Researcher: What is the target, and where does the binder sit on it?

Modeller: The target is bacterial RimM, a ribosome maturation factor. A 69-residue minibinder lies against a site made mostly of strands and loops, where hydrophobic side chains mix with acidic ones.

Researcher: The target sequence is: MVVMGKVVGAQGIQGWVKVQAFTEYLDSLLDYSTWYVGNEQSWRPLEVLEANVHGGKVLIAKLQGIVDRTAAEKCKGLLIAVPRDSLPEQQEGEYYWSDLIGLSVENLAGEKFGTVDSLLETGANDVLVVKGEGGETLMPFIASVIRQVDLQNKLIRVDWQADYLK

The starting binder is: HHYRKQRITLPAGDWRAYYKAAARRFLELNPEITPDIEERFARYMRRPKSGISEEDLELALEMLREALQ

The predicted pose of the binder on its target:
Amino acid sequence: MVVMGKVVGAQGIQGWVKVQAFTEYLDSLLDYSTWYVGNEQSWRPLEVLEANVHGGKVLIAKLQGIVDRTAAEKCKGLLIAVPRDSLPEQQEGEYYWSDLIGLSVENLAGEKFGTVDSLLETGANDVLVVKGEGGETLMPFIASVIRQVDLQNKLIRVDWQADYLK
Amino acid sequence: HHYRKQRITLPAGDWRAYYKAAARRFLELNPEITPDIEERFARYMRRPKSGISEEDLELALEMLREALQ
């Protein structure tokens, strides 16, 4: 479980809770339809019935089973978490060029394209120069192409079709 | 808990930047400008495992022409 926020009080009399988000963006929690509410020893899954940013400062949420102000007040101090496996991988992962140079490059089917020889700087996105038996292949370092960077296994997994031009 | 170093991401639909980089790379490797430079670049972009479509090759040629100006 990854803690994403905390209930800080009740909003109104209809069971809405105020939530302090710990995420970089206030509204990141809104991408999850189930919040796990409680503490690190005991989590209760609650469906998010409605949620929005209130006054530009806090989240407010209507959770399944929290039906009035008394129930919402009892949630004060409880943590809000999501499963670790539900998080996006490496949203702000940072790589030095030296960490990428020398990695093997394979597509999702396991076809080998060679190794990263260098990168081209574009001002927007860098381009991998992948050298293999038949010469170089240029691949943009973007999320739609680069599916995994595994520094431990020295592998970059790409969505790239070798026979696209056949 | 996010740190920035050298993070590399291309927004969806920004393939123009990729083809511009490819044209610059080609000119770096082939500094002599000849009348057949576009045919040479097309051959470079069509090498096996390049991943370029024929429709996208026309965009790449546009980027080469811009780089030559």
């Amino acid at each position: 479980m990854v803690v994403m926020g905390k209930v800080v009080g009740a909003q109104g009399i209809q069971g809405w809770v105020k939530v302090q988000a710990f995420t970089e963006y206030l509204d990141s929690l809104l991408d999850y339809s189930t919040w796990y509410v409680g503490n690190e020893q005991s989590w209760r899954p609650l469906e998010v019935l409605e949620a929005n940013v209130h006054g530009g400062k806090v989240l407010i949420a209507k959770l399944q089973g929290i039906v009035d102000r008394t129930a919402a007040e009892k949630c004060k101090g409880l943590l809000i978490a999501v499963p670790r496996d539900s998080l996006p991988e490496q949203q702000e992962g940072e790589y030095y060029w030296s960490d990428l140079i020398g990695l093997s490059v394979e597509n999702l089917a396991g076809e080998k394209f060679g190794t990263v020889d260098s990168l081209l700087e574009t001002g927007a996105n860098d381009v991998l120069v992948v050298k293999g038996e038949g010469g170089e292949t240029l691949m943009p370092f973007i999320a739609s192409v680069i599916r995994q960077v595994d520094l431990q296994n020295k592998l970059i997994r790409v969505d790239w079709q070798a026979d696209y031009l056949k | 808990h996010h740190y920035r170093k050298q993070r590399i991401t291309l927004p969806a639909g920004d393939w123009r930047a990729y083809y511009k980089a490819a044209a610059r790379r080609f000119l770096e490797l082939n500094p002599e400008i000849t009348p057949d430079i576009e045919e040479r670049f097309a051959r470079y972009m069509r090498r096996p495992k390049s991943g370029i479509s024929e429709e996208d090759l026309e965009l790449a040629l546009e980027m080469l022409r811009e780089a030559l100006q």

Modeller: All the structures and binding outcomes here are computed estimates, and none has been measured. Each step mutates the template, meaning the best design so far.

Researcher: Binder loop residue Leu10 rests against the target's Ile142. Does L10D outperform the starting design?

Modeller: Yes, it is predicted to bind better, and it becomes the template. Asp10 only grazes Ile142. Elsewhere, binder Tyr3 gains contact with target Val2, Met4 and Thr23, while binder Trp15 loses target Trp160. A polar residue may suit this loop better, though its own contacts don't explain the gain.

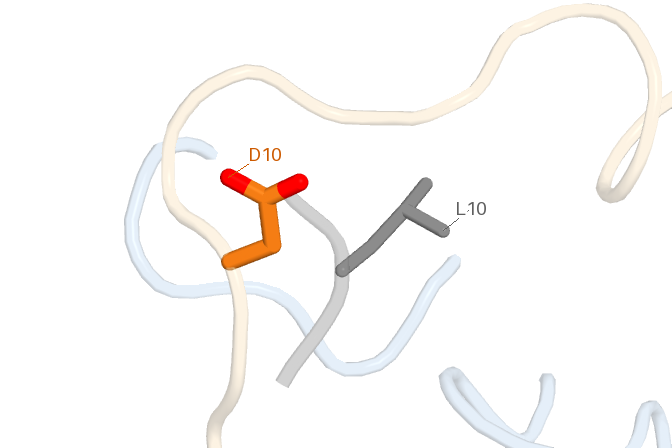
L10D, with the old binder laid onto the new pose, the old side chain gray and the new one orange; target residues, blue in close-ups, are too distant to appear. Throughout, dashed lines are the polar contacts of just the one model drawn; the description keeps to bonds found in a majority of the models.

Researcher: Tyr18, in the binder's first helix, nestles against target Val127, Leu138, Met139 and Pro140 and hydrogen-bonds to the Leu138 backbone. Binder loop residue Lys49 meets target Lys112, Phe113 and Ala162. Would you expect Y18D with K49V to destabilise the complex?

Modeller: Yes, the predicted loss is large, so the template stays. The variant cannot be placed reliably. Putting a charge where an aromatic ring covers hydrophobic surface is probably costly, but this pair cannot separate the two mutations.

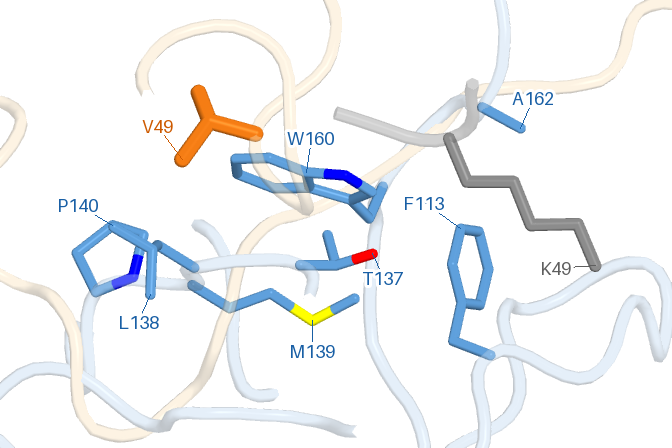
K49V, laid onto the earlier design's pose, with target residues including Phe113, Trp160 and Ala162.

Researcher: Pro48, in the binder's second helix, has no consistent contact with the target. Is P48Q a gain, a loss or a wash?

Modeller: A large predicted gain, and Gln48 joins Asp10 in the template. It lies against target Thr137, hydrogen-bonds to the backbone of target Leu138, and bonds through its own backbone to target Trp160. Binder Trp15 and Tyr18 also gain contact with Trp160. Glutamine offers side-chain and backbone hydrogen-bond donors that proline lacks, which plausibly helps seat this region.

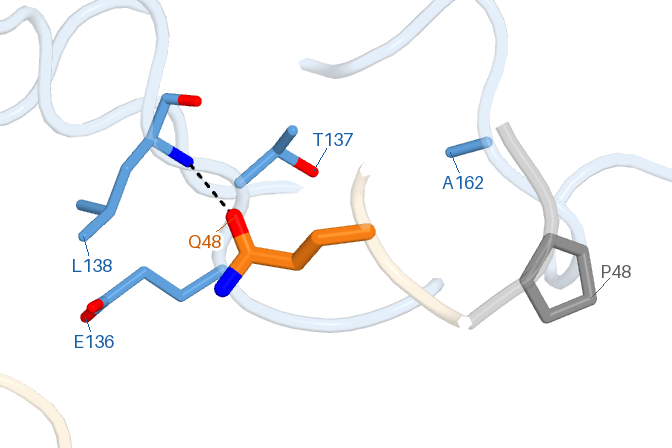
P48Q, with the old binder laid onto the new pose, beside target Glu136, Thr137 and Leu138.

Researcher: In the binder's loops, the His2 backbone bonds to target Ser98, while Thr9 hydrogen-bonds to target Asn125 and pairs backbones with Ala143. H2V plus T9A: good idea or bad idea?

Modeller: Neither, really. Predicted binding holds steady, and the template stays. Val2 keeps a backbone bond to Ser98, while Ala9 only brushes the target. Threonine's bonds seem dispensable, unless the valine compensates.

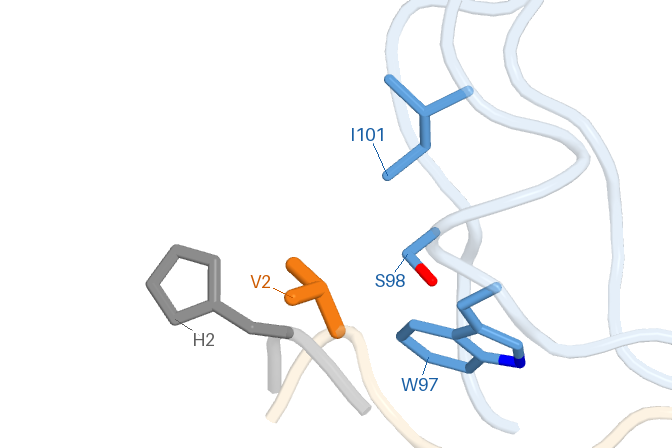
H2V beside target Trp97, Ser98 and Ile101.

Researcher: Lys5, on the binder's strand, leans on target Tyr96. Does K5H gain or lose affinity?

Modeller: Neither; computed affinity is conserved, and Lys5 stays. Histidine also rests on Tyr96, suggesting that either side chain can cover that ring. Binder Thr9 loses its backbone bond to target Ala143 at no evident cost.

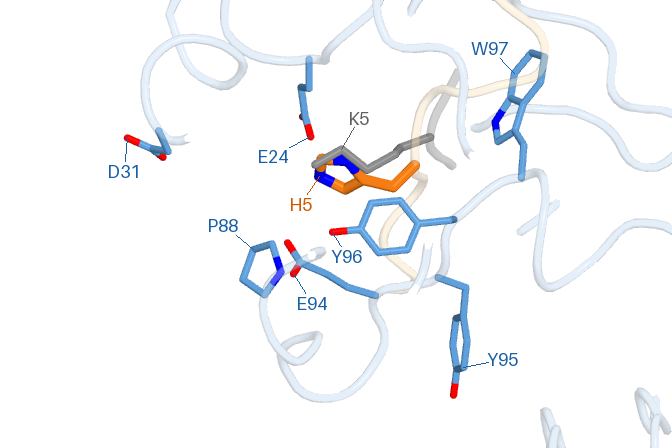
K5H with target residues including Glu94, Tyr95 and Tyr96.

Researcher: Binder Tyr18 now touches target Trp160 as well as Val127 and Leu138 through Pro140. Does Y18R do anything to binding?

Modeller: Yes, it greatly weakens predicted binding, so Tyr18 stays. No dependable bound arrangement emerges. Arginine is long and can donate hydrogen bonds, but its charged tip is probably a poor substitute for a ring on this hydrophobic patch.

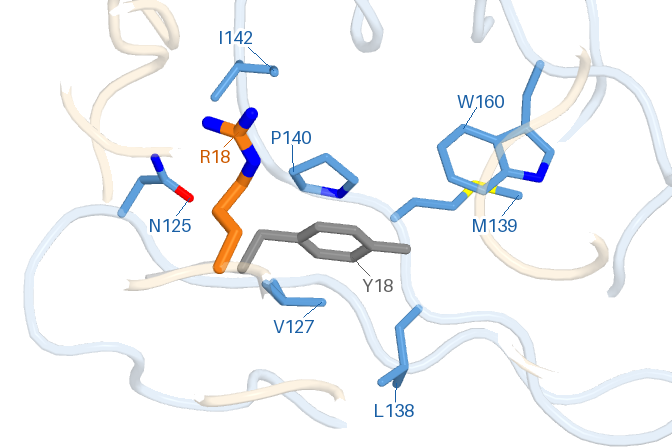
Y18R among target residues including Val127, Leu138, Pro140 and Trp160.

Researcher: Binder loop residue Tyr3 lies along target Thr23, Glu24 and Tyr25, and Arg46 in the binder's second helix grazes target Asp163. Does Y3K with R46E outperform the template?

Modeller: No, they are predicted to perform alike, and neither mutation is kept. Lys3 contacts target Tyr96 instead, while Glu46 still only grazes Asp163. Position 46 may be too peripheral for a charge reversal to matter.

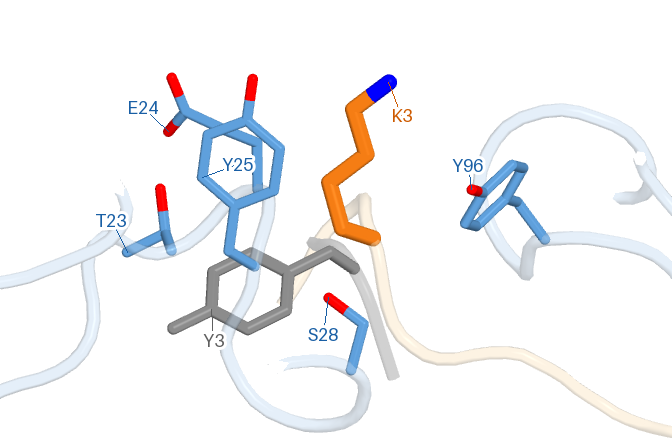
Y3K with target residues including Thr23, Glu24, Tyr25 and Tyr96.

Researcher: Binder Asp10 sits just within reach of target Ile142 and Ala143. Would you expect the reversion D10L to destabilise the complex?

Modeller: Yes, the modelled complex is less stable, so Asp10 stays. Leu10 contacts target Gly93, Phe141, Ile142, Ala143 and Ile146, but the binder shifts. Its strand makes new backbone pairings, while its His2 and Arg4 lose bonds to target Ser98 and Trp97, respectively. Accommodating leucine may pull the strand into a less favorable alignment despite the added local contacts.

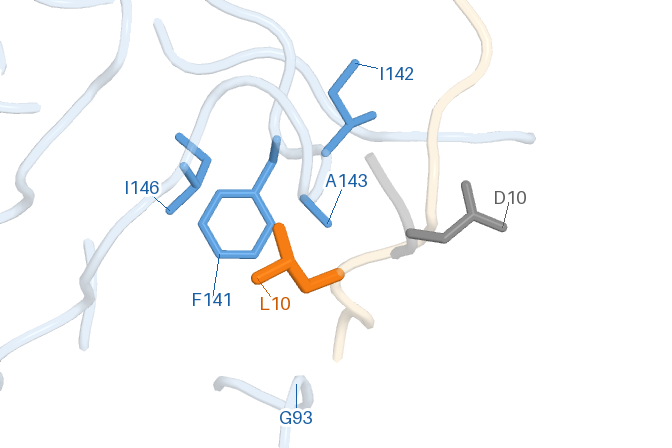
D10L, with the old binder laid onto the new pose, near target Gly93, Phe141, Ile142 and Ile146.

Researcher: Binder loop residue Ser50 hydrogen-bonds with target Gln161, Ala162 and Asp163. Quick check on S50H: gain, loss or wash?

Modeller: A predicted wash, leaving the template unchanged. His50 rests against Gln161 without those bonds. They may be worth little overall because water can satisfy the same groups.

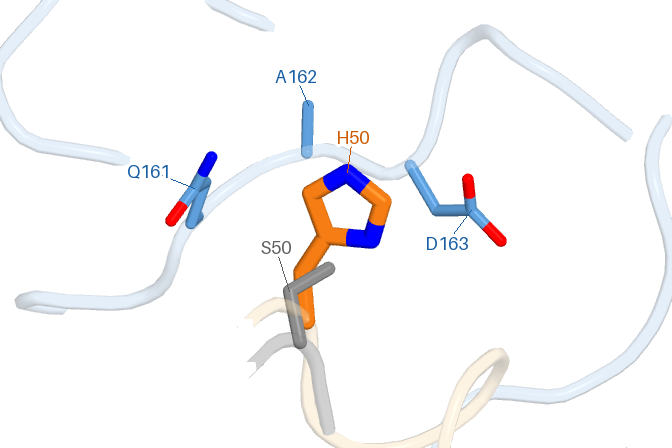
S50H beside target Gln161, Ala162 and Asp163.

Researcher: In the binder's first helix, Ala17 skims target Thr122 and Ala124, while Tyr18 covers the patch around target Leu138. Is A17W with Y18N a good or bad idea?

Modeller: Bad idea; predicted binding drops sharply, and both are discarded. There is no trustworthy placement to inspect. The bulky tryptophan may contribute, but losing the tyrosine ring is the likelier cause, since all three variants lacking it fare far worse.

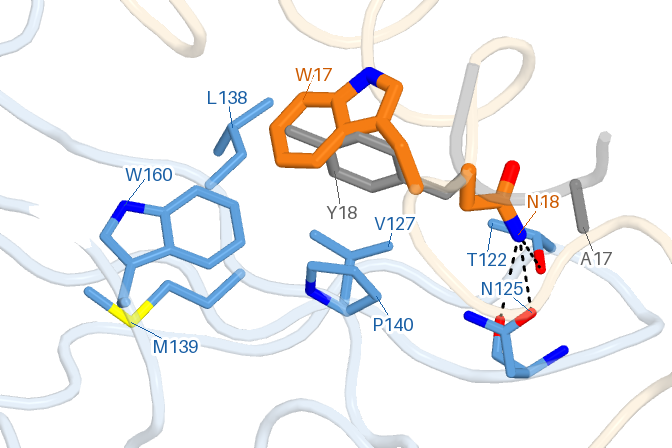
Y18N and A17W with target residues including Thr122, Val127, Leu138 and Pro140.

Researcher: Back to binder Asp10 and its faint contact with target Ile142 and Ala143. Does D10K gain or lose affinity?

Modeller: Neither; predicted affinity is conserved, and Asp10 remains. Lysine only skims those residues and target Asn125. With opposite charges performing alike and leucine worse, the preference seems to be for polarity rather than a particular charge.

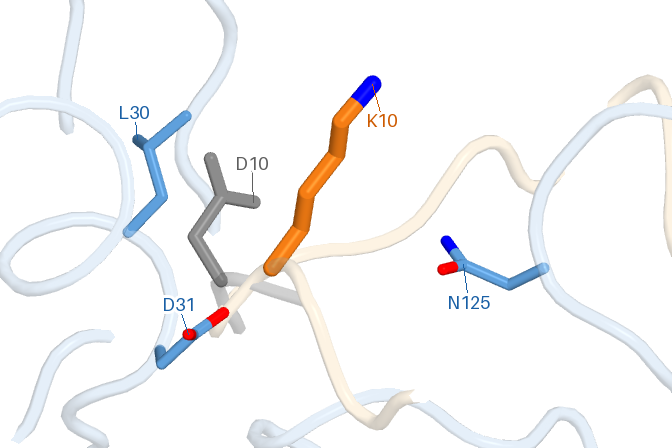
D10K, with the old binder laid onto the new pose, alongside target Leu30, Asp31 and Asn125.

Researcher: Binder Thr9 touches target Asn125 and hydrogen-bonds to both it and the Ala143 backbone. Does T9S do anything at all?

Modeller: Not really, it is neutral in the predictions and is not adopted. Serine keeps both bonds but loses the close fit against Asn125, so threonine's extra methyl group apparently adds little.

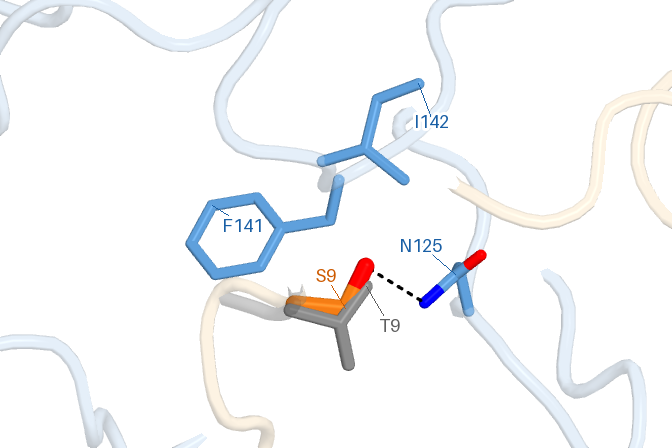
T9S beside target Asn125, Phe141 and Ile142.

Researcher: Arg25, in the binder's first helix, lies across target Leu120 and Leu138, forming a salt bridge with Glu136 near the positively charged Lys131. Does R25E outperform the template?

Modeller: No, it is predicted to underperform, so Arg25 stays. Glu25 touches Leu138 and Glu136 but loses Leu120 and the salt bridge. Repulsion between the two carboxylates and reduced hydrophobic cover are the likely costs.

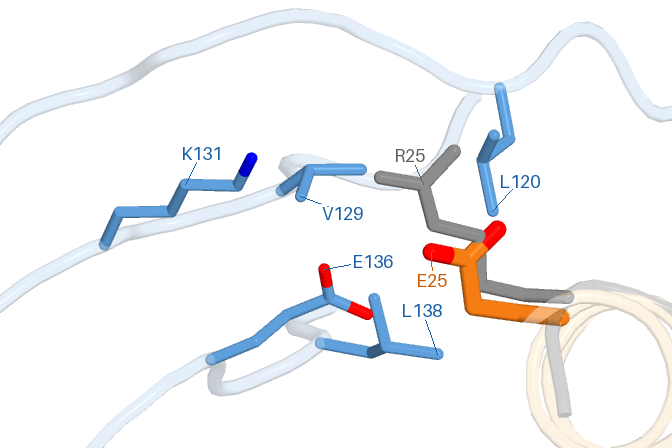
R25E among target Leu120, Val129, Lys131, Glu136 and Leu138.

Researcher: Gln6, on the binder's strand, pairs backbones with target Tyr95, touches Asn125, Asp126 and Phe141, and bonds to the Asp126 backbone. Binder Ser50 bonds to target Gln161 through Asp163. Would Q6A with S50A destabilise the complex?

Modeller: No, stability is expected to stay the same, as does the template. Both alanines lose the side-chain hydrogen bonds but keep their backbone pairings, with Tyr95 and Gln161 respectively. Those polar side chains appear unnecessary.

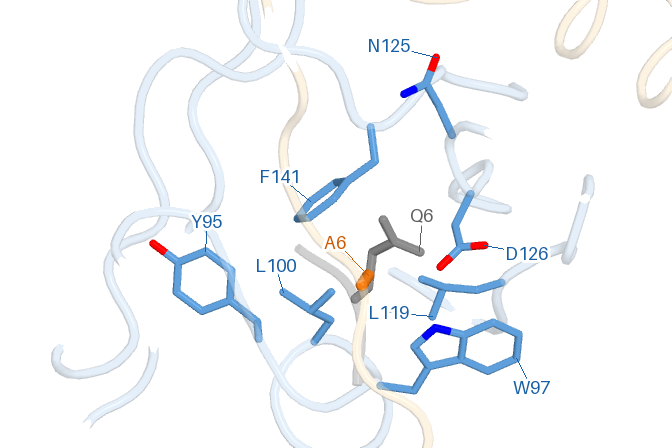
Q6A with target residues including Tyr95, Asn125, Asp126 and Phe141.

Researcher: Binder Tyr3 contacts target Thr23 through Tyr25, and Leu29 in the binder's first helix hardly reaches target Glu136. Y3F plus L29Y: gain, loss or wash?

Modeller: A wash in the predictions, so neither carries forward. Phe3 meets target Phe22, and Tyr29 hydrogen-bonds to Glu136, while binder Arg25 loses target Leu120. The gains and losses may simply cancel.

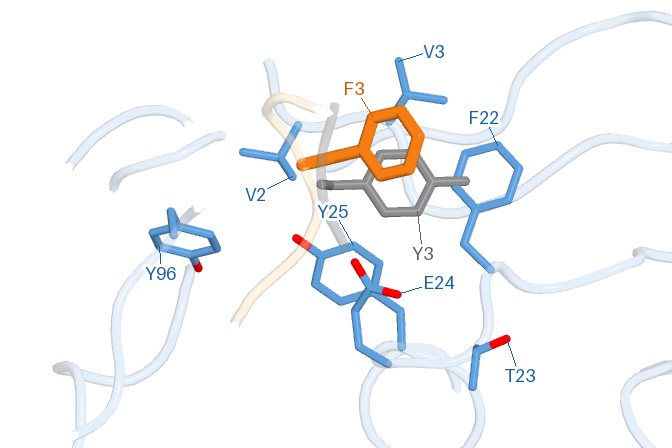
Y3F with target residues including Phe22, Thr23, Glu24 and Tyr25.

Researcher: Binder Arg25 has its salt bridge to target Glu136 and its contacts with Leu120 and Leu138. Is R25F a good or bad idea?

Modeller: Neither; modelled binding holds steady, and Arg25 remains. Phe25 lies against target Leu120, Val129, Glu136 and Leu138. Broader hydrophobic contact probably makes up for the salt bridge, a compensation glutamate cannot offer.

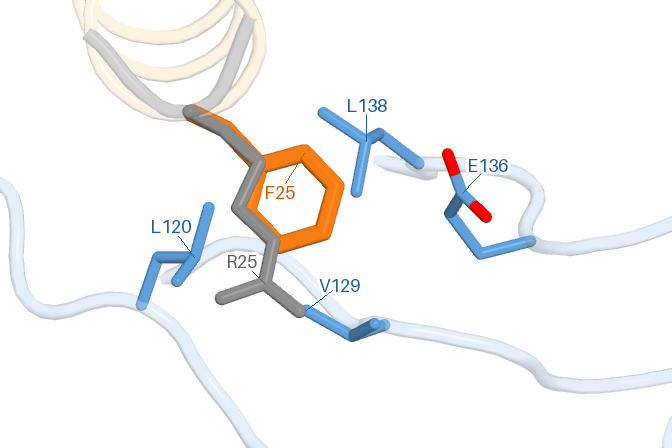
R25F, with the old binder laid onto the new pose, against target Leu120, Val129, Glu136 and Leu138.

Researcher: Arg7, on the binder's strand, rests against target Glu94. Does R7M gain or lose affinity?

Modeller: Neither, by prediction, so Arg7 stays. Met7 contacts target Phe141 instead, while binder His2 and Arg4 lose their backbone bonds to the target. The new hydrophobic contact may offset that loosening.

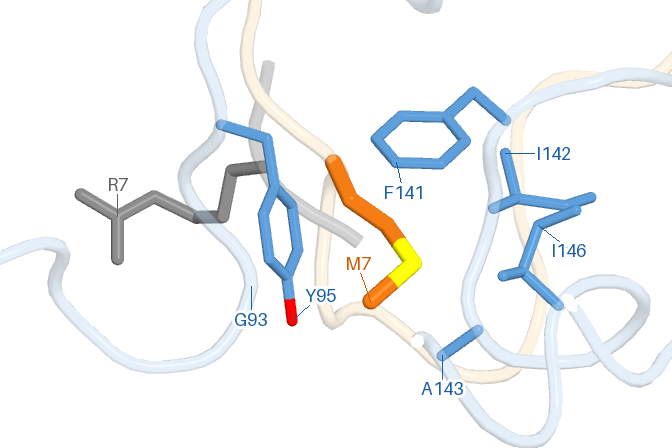
R7M, with the old binder laid onto the new pose, near target Gly93, Tyr95 and Phe141.

Researcher: Binder Gln6 meets target Tyr95, Asn125, Asp126 and Phe141, and binder Ser50 bonds with target Gln161 through Asp163. Does Q6A with S50P do anything to binding?

Modeller: Yes, it strengthens predicted binding, and both mutations enter the template. Ala6 keeps the Tyr95 backbone pairing and touches Asp126 and Phe141, while Pro50 rests against Gln161 and Asp163. Binder Thr9 trades its bond to target Asn125 for backbone pairing with Phe141, and binder Pro11 settles against target Ile142. Only position 50 distinguishes this from the neutral Q6A and S50A pair, so proline makes the difference, at least alongside Ala6. It may stiffen the loop in a suitable shape.

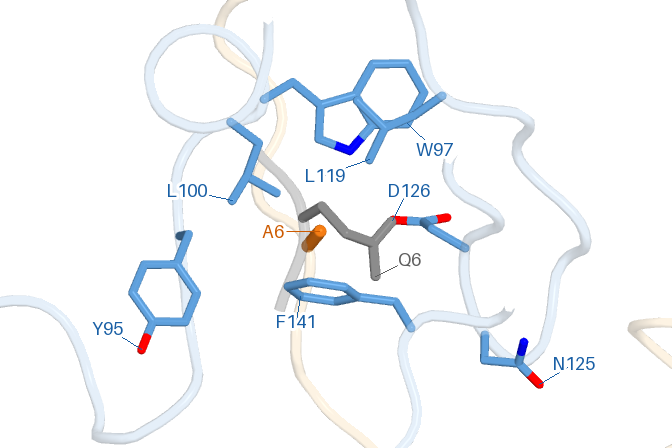
Q6A among target residues including Tyr95, Trp97, Asp126 and Phe141.

Researcher: Which design ranks best overall?

Modeller: The one carrying Q6A, L10D, P48Q and S50P. It is predicted to bind far better than the start, with a confidently modelled interface. Its sequence is: HHYRKARITDPAGDWRAYYKAAARRFLELNPEITPDIEERFARYMRRQKPGISEEDLELALEMLREALQ

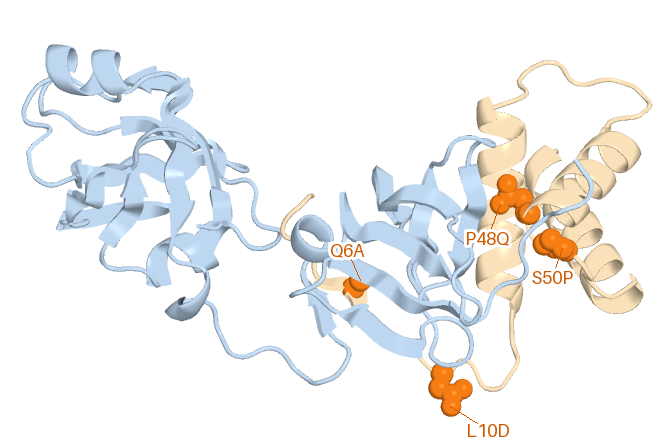
The final complex, with the target pale blue, the binder pale orange and the side chains that differ from the start as orange spheres.

Researcher: So what does RimM want from a binder?

Modeller: The predictions favor aromatic cover of its hydrophobic patch, above all binder Tyr18 against target Val127, Leu138 through Pro140, and Trp160, with a hydrogen bond to the Leu138 backbone. Binder Trp15 and Ile8 add hydrophobic contact, though neither is varied here. Binder Gln48 supplies an amide that bonds to the target backbone at Glu136 and Leu138.

Binder residues 4, 6 and 8 pair backbones with target Trp97, Tyr95 and Gly93, and alanine suffices at 6. Elsewhere on the binder, the predictions favor a polar residue at 10, proline at 50, and arginine or phenylalanine at 25 to cover target Leu120 and Leu138. They disfavor replacing Tyr18 with a charged or small polar residue, leucine at 10, proline at 48, and an acidic side chain at 25 facing target Glu136.